Scientist: The target is an archaeal 5-formyltetrahydrofolate cyclo-ligase.

Target sequence: MNKDGLRKVMIGKRNFLTKQEIFDKSKLVQQNLFSLPEFQQAKNVLSYVSFGTEVRTQDIIEHCLIEGKKVVVLFTDIQKHKLLLFKFESFELLAPSDFGIPEPNPKIAKPAKAKDLDLIIAPGLAFDEHKHRVGYGKGYFDSFLSDLKNKSPVVALAYDFQVVDSVPVEENDVKVDKIVTDKRIIE

Starting binder: SEKEEIKEGFDKLDEFVENGEINGEEATELHYKTLLMFEKYVDENGSFDDPVAVEQYYPYKRMLI

The two are predicted to dock like this:
Amino acid sequence: MNKDGLRKVMIGKRNFLTKQEIFDKSKLVQQNLFSLPEFQQAKNVLSYVSFGTEVRTQDIIEHCLIEGKKVVVLFTDIQKHKLLLFKFESFELLAPSDFGIPEPNPKIAKPAKAKDLDLIIAPGLAFDEHKHRVGYGKGYFDSFLSDLKNKSPVVALAYDFQVVDSVPVEENDVKVDKIVTDKRIIE
Amino acid sequence: SEKEEIKEGFDKLDEFVENGEINGEEATELHYKTLLMFEKYVDENGSFDDPVAVEQYYPYKRMLI
């Protein structure tokens, strides 16, 4: 099965989840994430801000702030074909709720430096037990990871059903360091 | 109108997804164009008052990641 077929299958499986199932599974993922030394020790955490059927990150982000950790979030720069990093201040400063995307406003938000990150929380559609990741399609996150000068730990969040025996791998794909699911930690 | 062109762009992208053509050259060009037009419209007008198009925008923006 190629990457596009695998993406379609995984989007379909996520779309069968009820809101309650998304919430319950995300809490189990969160519990496993919080058990990691990489998370407990991290002071400057990059996270995606979840939407739709993704593993939820809102409570993870709030937990980080309560513990005094700094949070960095992503803006997708379409014109430059890359991800920009911004300091997270509040959910109200992300895109207005009517527009659906929880991304920082690059005109207002304060830039963050990739070199300062000590943990990266990664999204994806499919993973395997060798920690390969299949993303949403265009590879901006893989490009971001490959450009990092410091090897900050990369921990992916997934529902356990997103982990398959083997995903298709391409030359520019970047492995994650760990995968945290609602059932286990893959290291 | 500009708003109608944006909505037609998202609807065409949905067709490319359904047909398995979303990563082709024509689909990729339309993908970037539609997202840029949507973002420019919102920047200039403060909102996009079509909830279907707003719901379409989000997955296509995330698809870049």

Colleague: Every structure and every effect on binding described here is computed, not measured.

Scientist: What does I65L do at the binder's C-terminus?

Colleague: Predicted binding is improved, and this candidate becomes the incumbent. Leucine keeps the backbone hydrogen bonds to target Y140 and F141, still rests against F141, and also reaches target L83. Branching farther from the backbone may suit this hydrophobic patch.

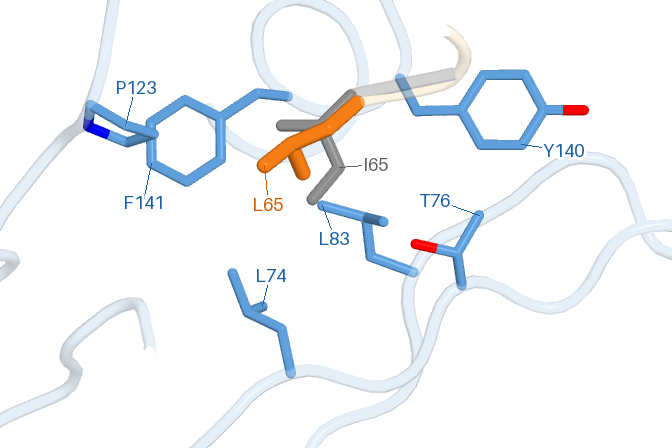
I65L near target L83, Y140 and F141, with the old side chain gray, the new one orange and target residues blue. Each close-up shows one of several predicted models, with close polar atoms joined by dashes; the description keeps to bonds found in a majority of the models.

Scientist: And Y32I, in the binder's second helix?

Colleague: Predicted binding is essentially unchanged, so Y32 stays. Isoleucine still touches target I78 but gives up the tyrosine's hydrogen bonds to target H81 and Y140. New bonds from binder I22 and N23 to target K138 may compensate.

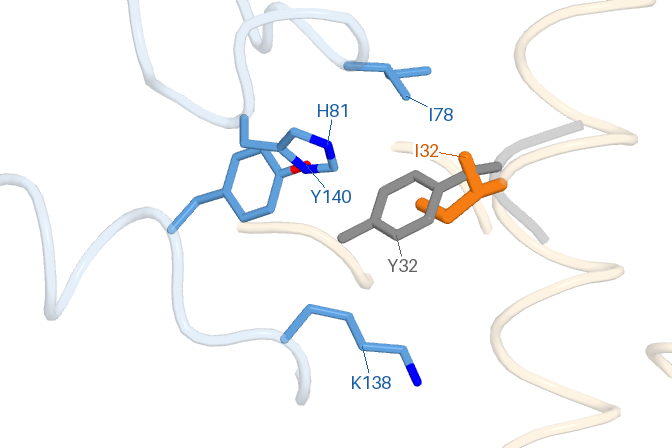
Y32I beside target I78, H81, K138 and Y140.

Scientist: What about F38Y, on the same helix?

Colleague: It is predicted to be neutral and is not kept. The phenylalanine has no consistent partner on the target. Tyrosine reaches target F99, apparently to little benefit.

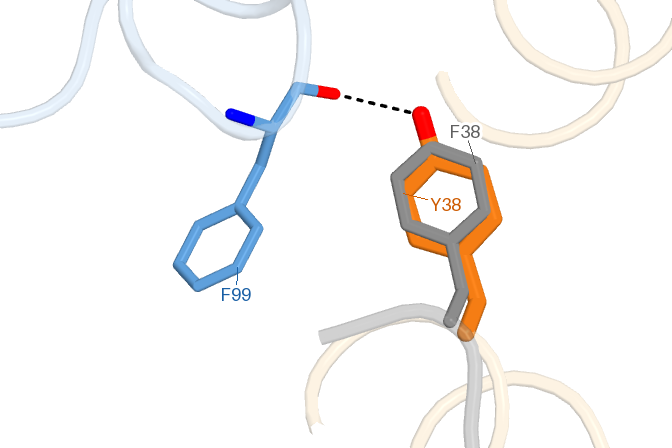
F38Y with target F99.

Scientist: Suppose E39W and V42S in helix 2 come with L65H.

Colleague: That candidate is far less likely to bind, by the model, and is dropped. In the incumbent, E39 touches target I78, V42 meets target F99, and L65 lies against target L83 and F141. The variant cannot be placed reliably, so its contacts are unknown. Polar replacements at two hydrophobic contacts could be costly, but no substitution is isolated.

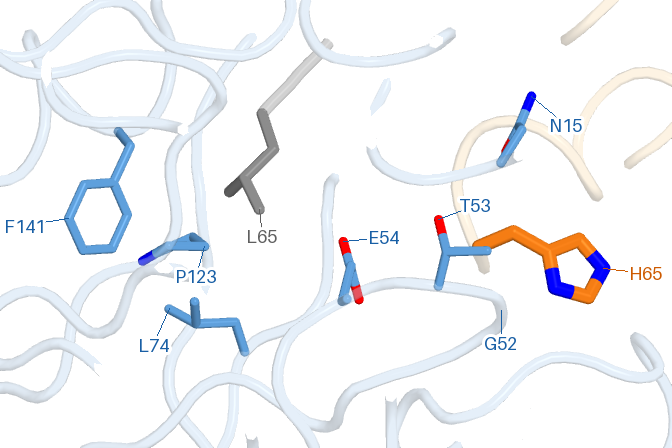
L65H laid onto the earlier design's pose, with target residues including L74, P123 and F141.

Scientist: How does E39I fare with M63I and L64T, both in helix 3?

Colleague: The combination ranks far worse, with no dependable bound arrangement. In the incumbent, M63 and L64 make backbone hydrogen bonds to target K138 and Y140 respectively, and L64 nestles among target T76, K138 and Y140. Two adjacent beta-branched residues might distort this stretch, though E39I could also contribute.

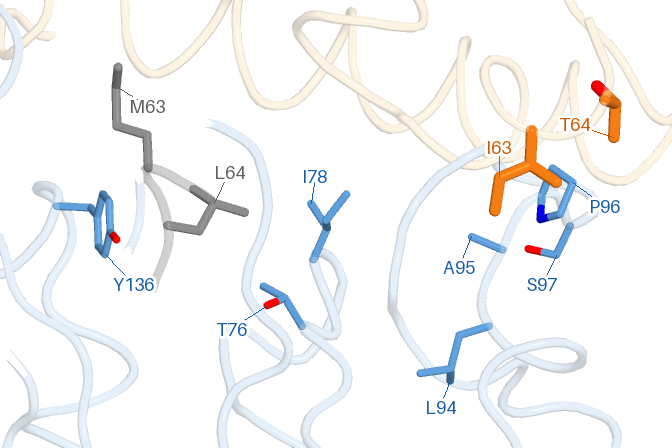
M63I and L64T laid onto the earlier design's pose, with target residues including T76, I78 and Y136.

Scientist: Back at binder position 32, what does Y32V do?

Colleague: Predicted affinity is about the same, and the incumbent stands. Valine only grazes target I78 and loses the tyrosine's hydrogen bonds, while binder I22 and N23 again bond to target K138. Both replacements suggest that the aromatic ring is dispensable.

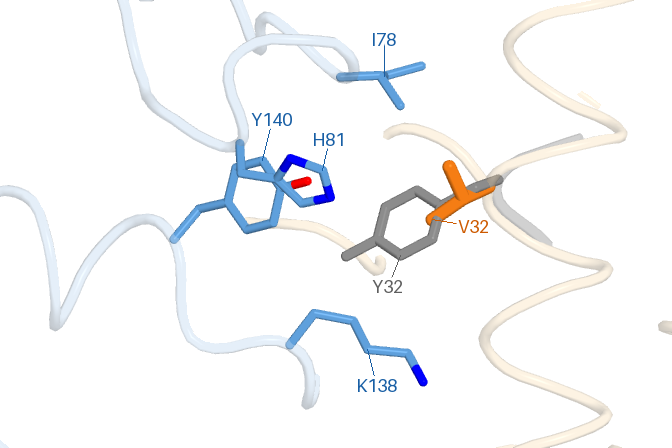
Y32V near target I78, H81, K138 and Y140.

Scientist: And R62W, in helix 3?

Colleague: Predicted binding is sharply reduced. The arginine forms a salt bridge with target E54, hydrogen-bonds to the backbone of target V49, and lies against target F51 and Y136. With tryptophan, no trustworthy complex emerges. A rigid, neutral ring probably cannot replace arginine's charge and reach.

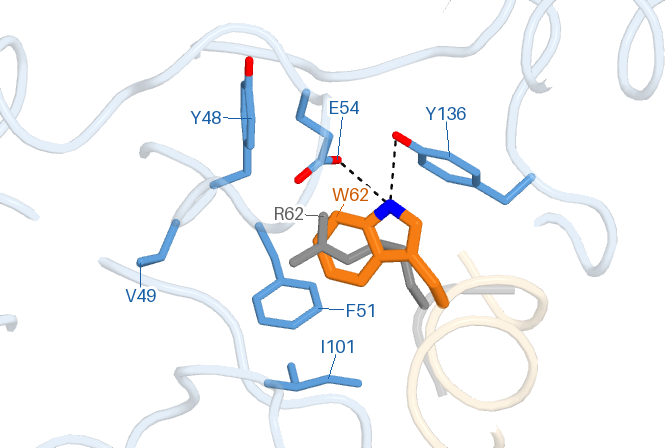
R62W among target V49, F51, E54 and Y136.

Scientist: What happens with P59K, also in helix 3?

Colleague: It ranks better and joins I65L in the incumbent. Proline only brushes target F51, whereas lysine settles against it. Elsewhere, binder V17, I22 and N23 gain contacts, while T28, E39 and D43 lose some. Lysine's long chain suits an aromatic surface, and removing proline may also relax the helix.

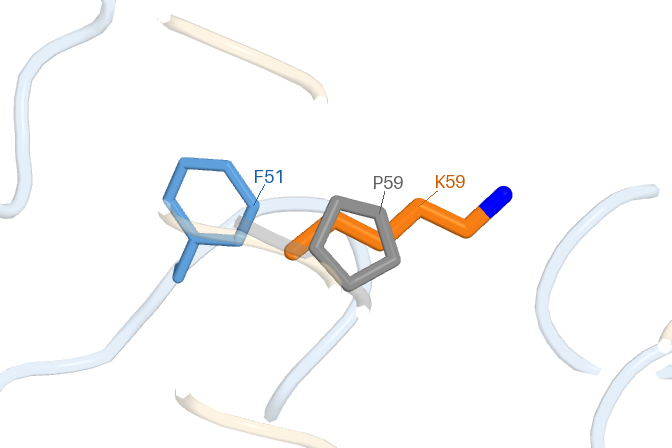
P59K beside target F51.

Scientist: Take N23W, in the loop before helix 2, with E55G and R62Y in helix 3.

Colleague: Predicted affinity is much lower. Y62 hydrogen-bonds to target E54 but loses the salt bridge and the bond to target V49. W23 lies against target D4 and R7, giving up hydrogen bonds to target D4 and K138, and G55 scarcely reaches target F99. Losing the arginine is a plausible cause, given R62W, but the effects are mixed together.

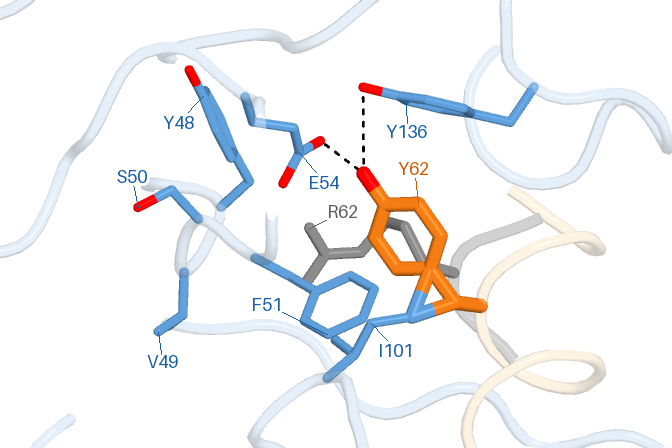
R62Y with target V49, E54, I101 and Y136.

Scientist: What about the charge reversal D43K, in helix 2?

Colleague: It is predicted to be deleterious. The aspartate sits at the fringe of target K107, and lysine finds no lasting partner. Binder V17 and K59 also lose their packing against target I11 and F51. Repulsion between the new lysine and K107 may shift the binder.

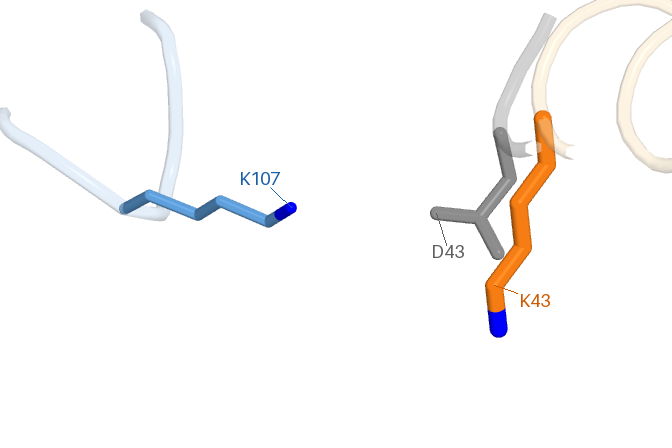
D43K near target K107.

Scientist: How do L36F in helix 2, E55S and L64I do together?

Colleague: They rank far worse. F36 keeps the leucine's contacts with target I78 and Q79, but S55 lets go of target F99. I64 loses both its packing against target K138 and its backbone hydrogen bond to target Y140. Either site could account for the drop.

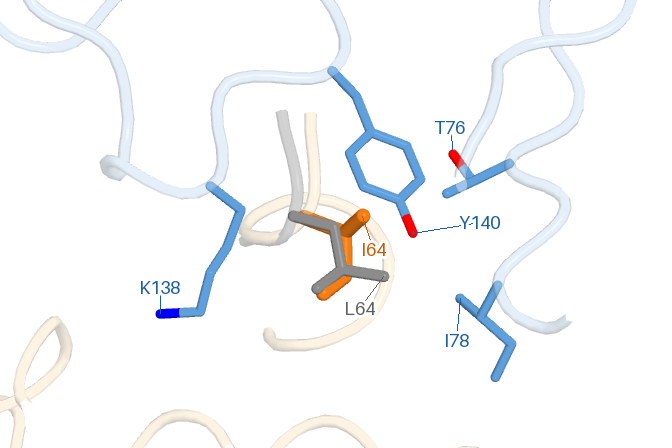
L64I among target T76, I78, K138 and Y140.

Scientist: And L35V in helix 2, with K59M and K61R in helix 3?

Colleague: Predicted binding is greatly reduced. V35 and M59 make only glancing contact with target I78 and F51, where their predecessors sit snugly. R61 retains the salt bridge to target E103 and the bond to the backbone of target T76, but leans on target I101 instead of I78. Binder Y32 and L64 also lose their hydrogen bonds to target Y140. Several small misfits may add up.

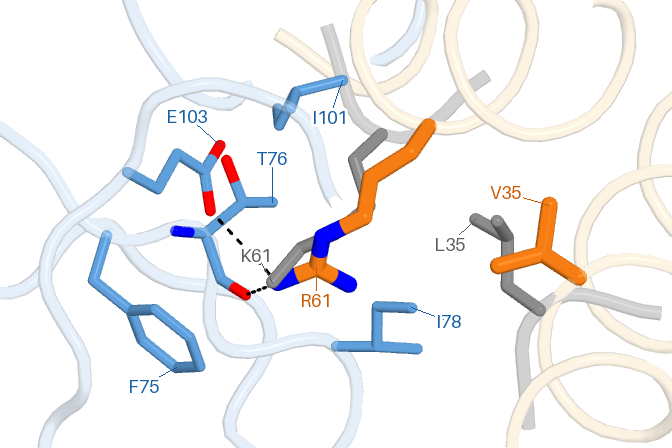
K61R and L35V with target T76, I78, I101 and E103.

Scientist: What comes of K61N, L64Y and L65K?

Colleague: By the model, this candidate is much less likely to bind, and its position on the target is uncertain. Asparagine cannot reproduce the salt bridge from K61 to target E103. Tyrosine may crowd the space L64 fills by target T76 and Y140, and lysine brings charge where L65 meets target L83. Their separate costs are unknown.

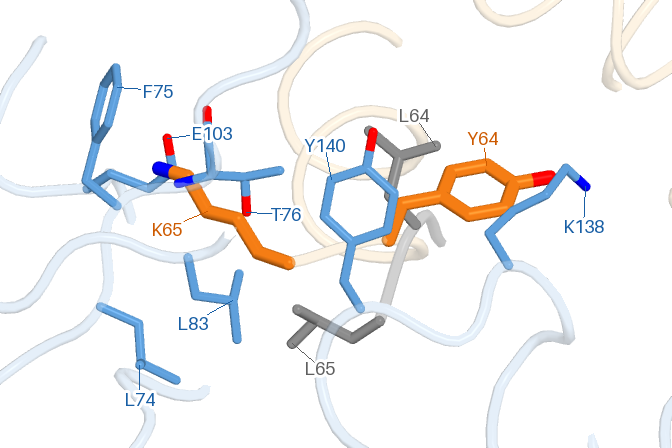
L65K and L64Y laid onto the earlier design's pose, near target T76, L83, K138 and Y140.

Scientist: Consider F16Y in helix 1, with L36M and F38Y in helix 2.

Colleague: Predicted affinity is higher, and all three enter the incumbent. M36 keeps the leucine's contact with target I78 but not Q79, and binder positions 16 and 38 have no persistent target contact before or after. The contacts do not explain the gain. F38Y alone is neutral in an earlier background, and no single substitution can take the credit.

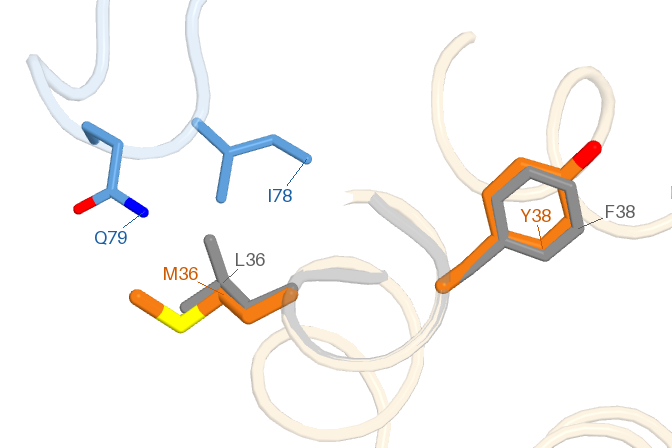
L36M and F38Y with target I78 and Q79.

Scientist: What does L64I do by itself?

Colleague: Predicted binding is reduced, so leucine stays. Isoleucine keeps contact with target T76, K138 and Y140 and adds I78, yet the backbone hydrogen bond to Y140 disappears again. Branching next to the backbone may disturb that bond's geometry, which would also fit the candidate containing L64T.

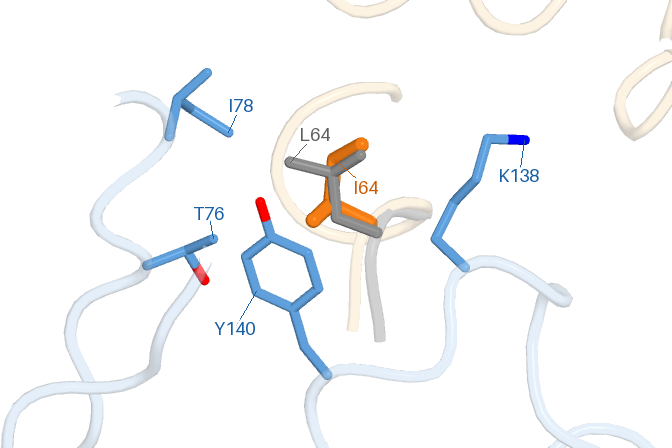
L64I beside target T76, I78, K138 and Y140.

Scientist: And Y60F, in helix 3?

Colleague: It ranks about the same and is not adopted. Neither ring consistently engages the target, so the hydroxyl seems to matter little.

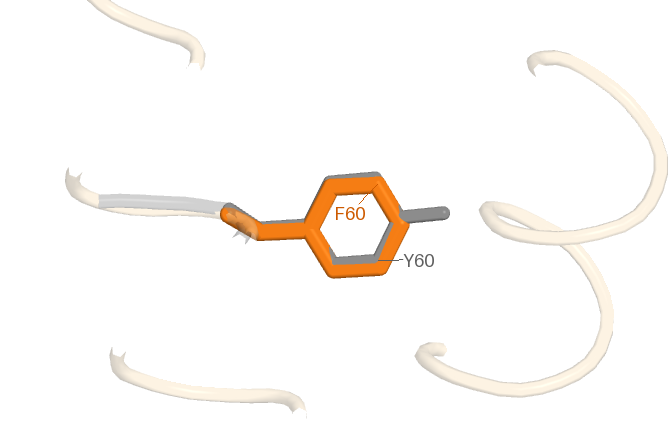
Y60F, with no target residue close enough to be drawn.

Scientist: Which design is best overall?

Colleague: The one carrying F16Y, L36M, F38Y, P59K and I65L. It ranks far better than the start, with a confidently predicted interface.

Its sequence: SEKEEIKEGFDKLDEYVENGEINGEEATELHYKTLMMYEKYVDENGSFDDPVAVEQYYKYKRMLL

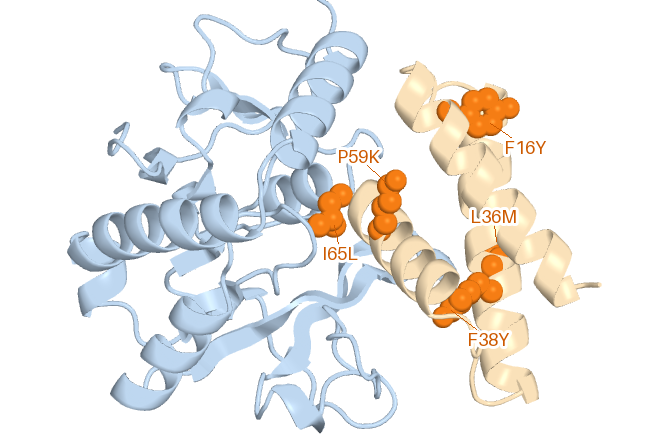
The final complex, with the target pale blue, the binder pale orange and side chains that differ from the start as orange spheres.

Scientist: So what does this target want from a binder?

Colleague: The predictions favor an interface built around helix 3 and the C-terminus. Binder R62 pairs with target E54 and the V49 backbone, and binder K61 with target E103 and the T76 backbone, though only the arginine is varied alone. Lysine is preferred to proline at 59, against target F51. Leucine is preferred to isoleucine at both 64, which bonds to the backbone of target Y140, and 65, beside target F141. Helix 2 covers target I78 with hydrophobic side chains at 32, 35 and 36, and position 32 tolerates smaller ones.

The predictions disfavor an aromatic at 62, beta-branching at 64 and lysine at 43. Polar residues at 65 also look unfavorable, although that evidence comes only from combined substitutions.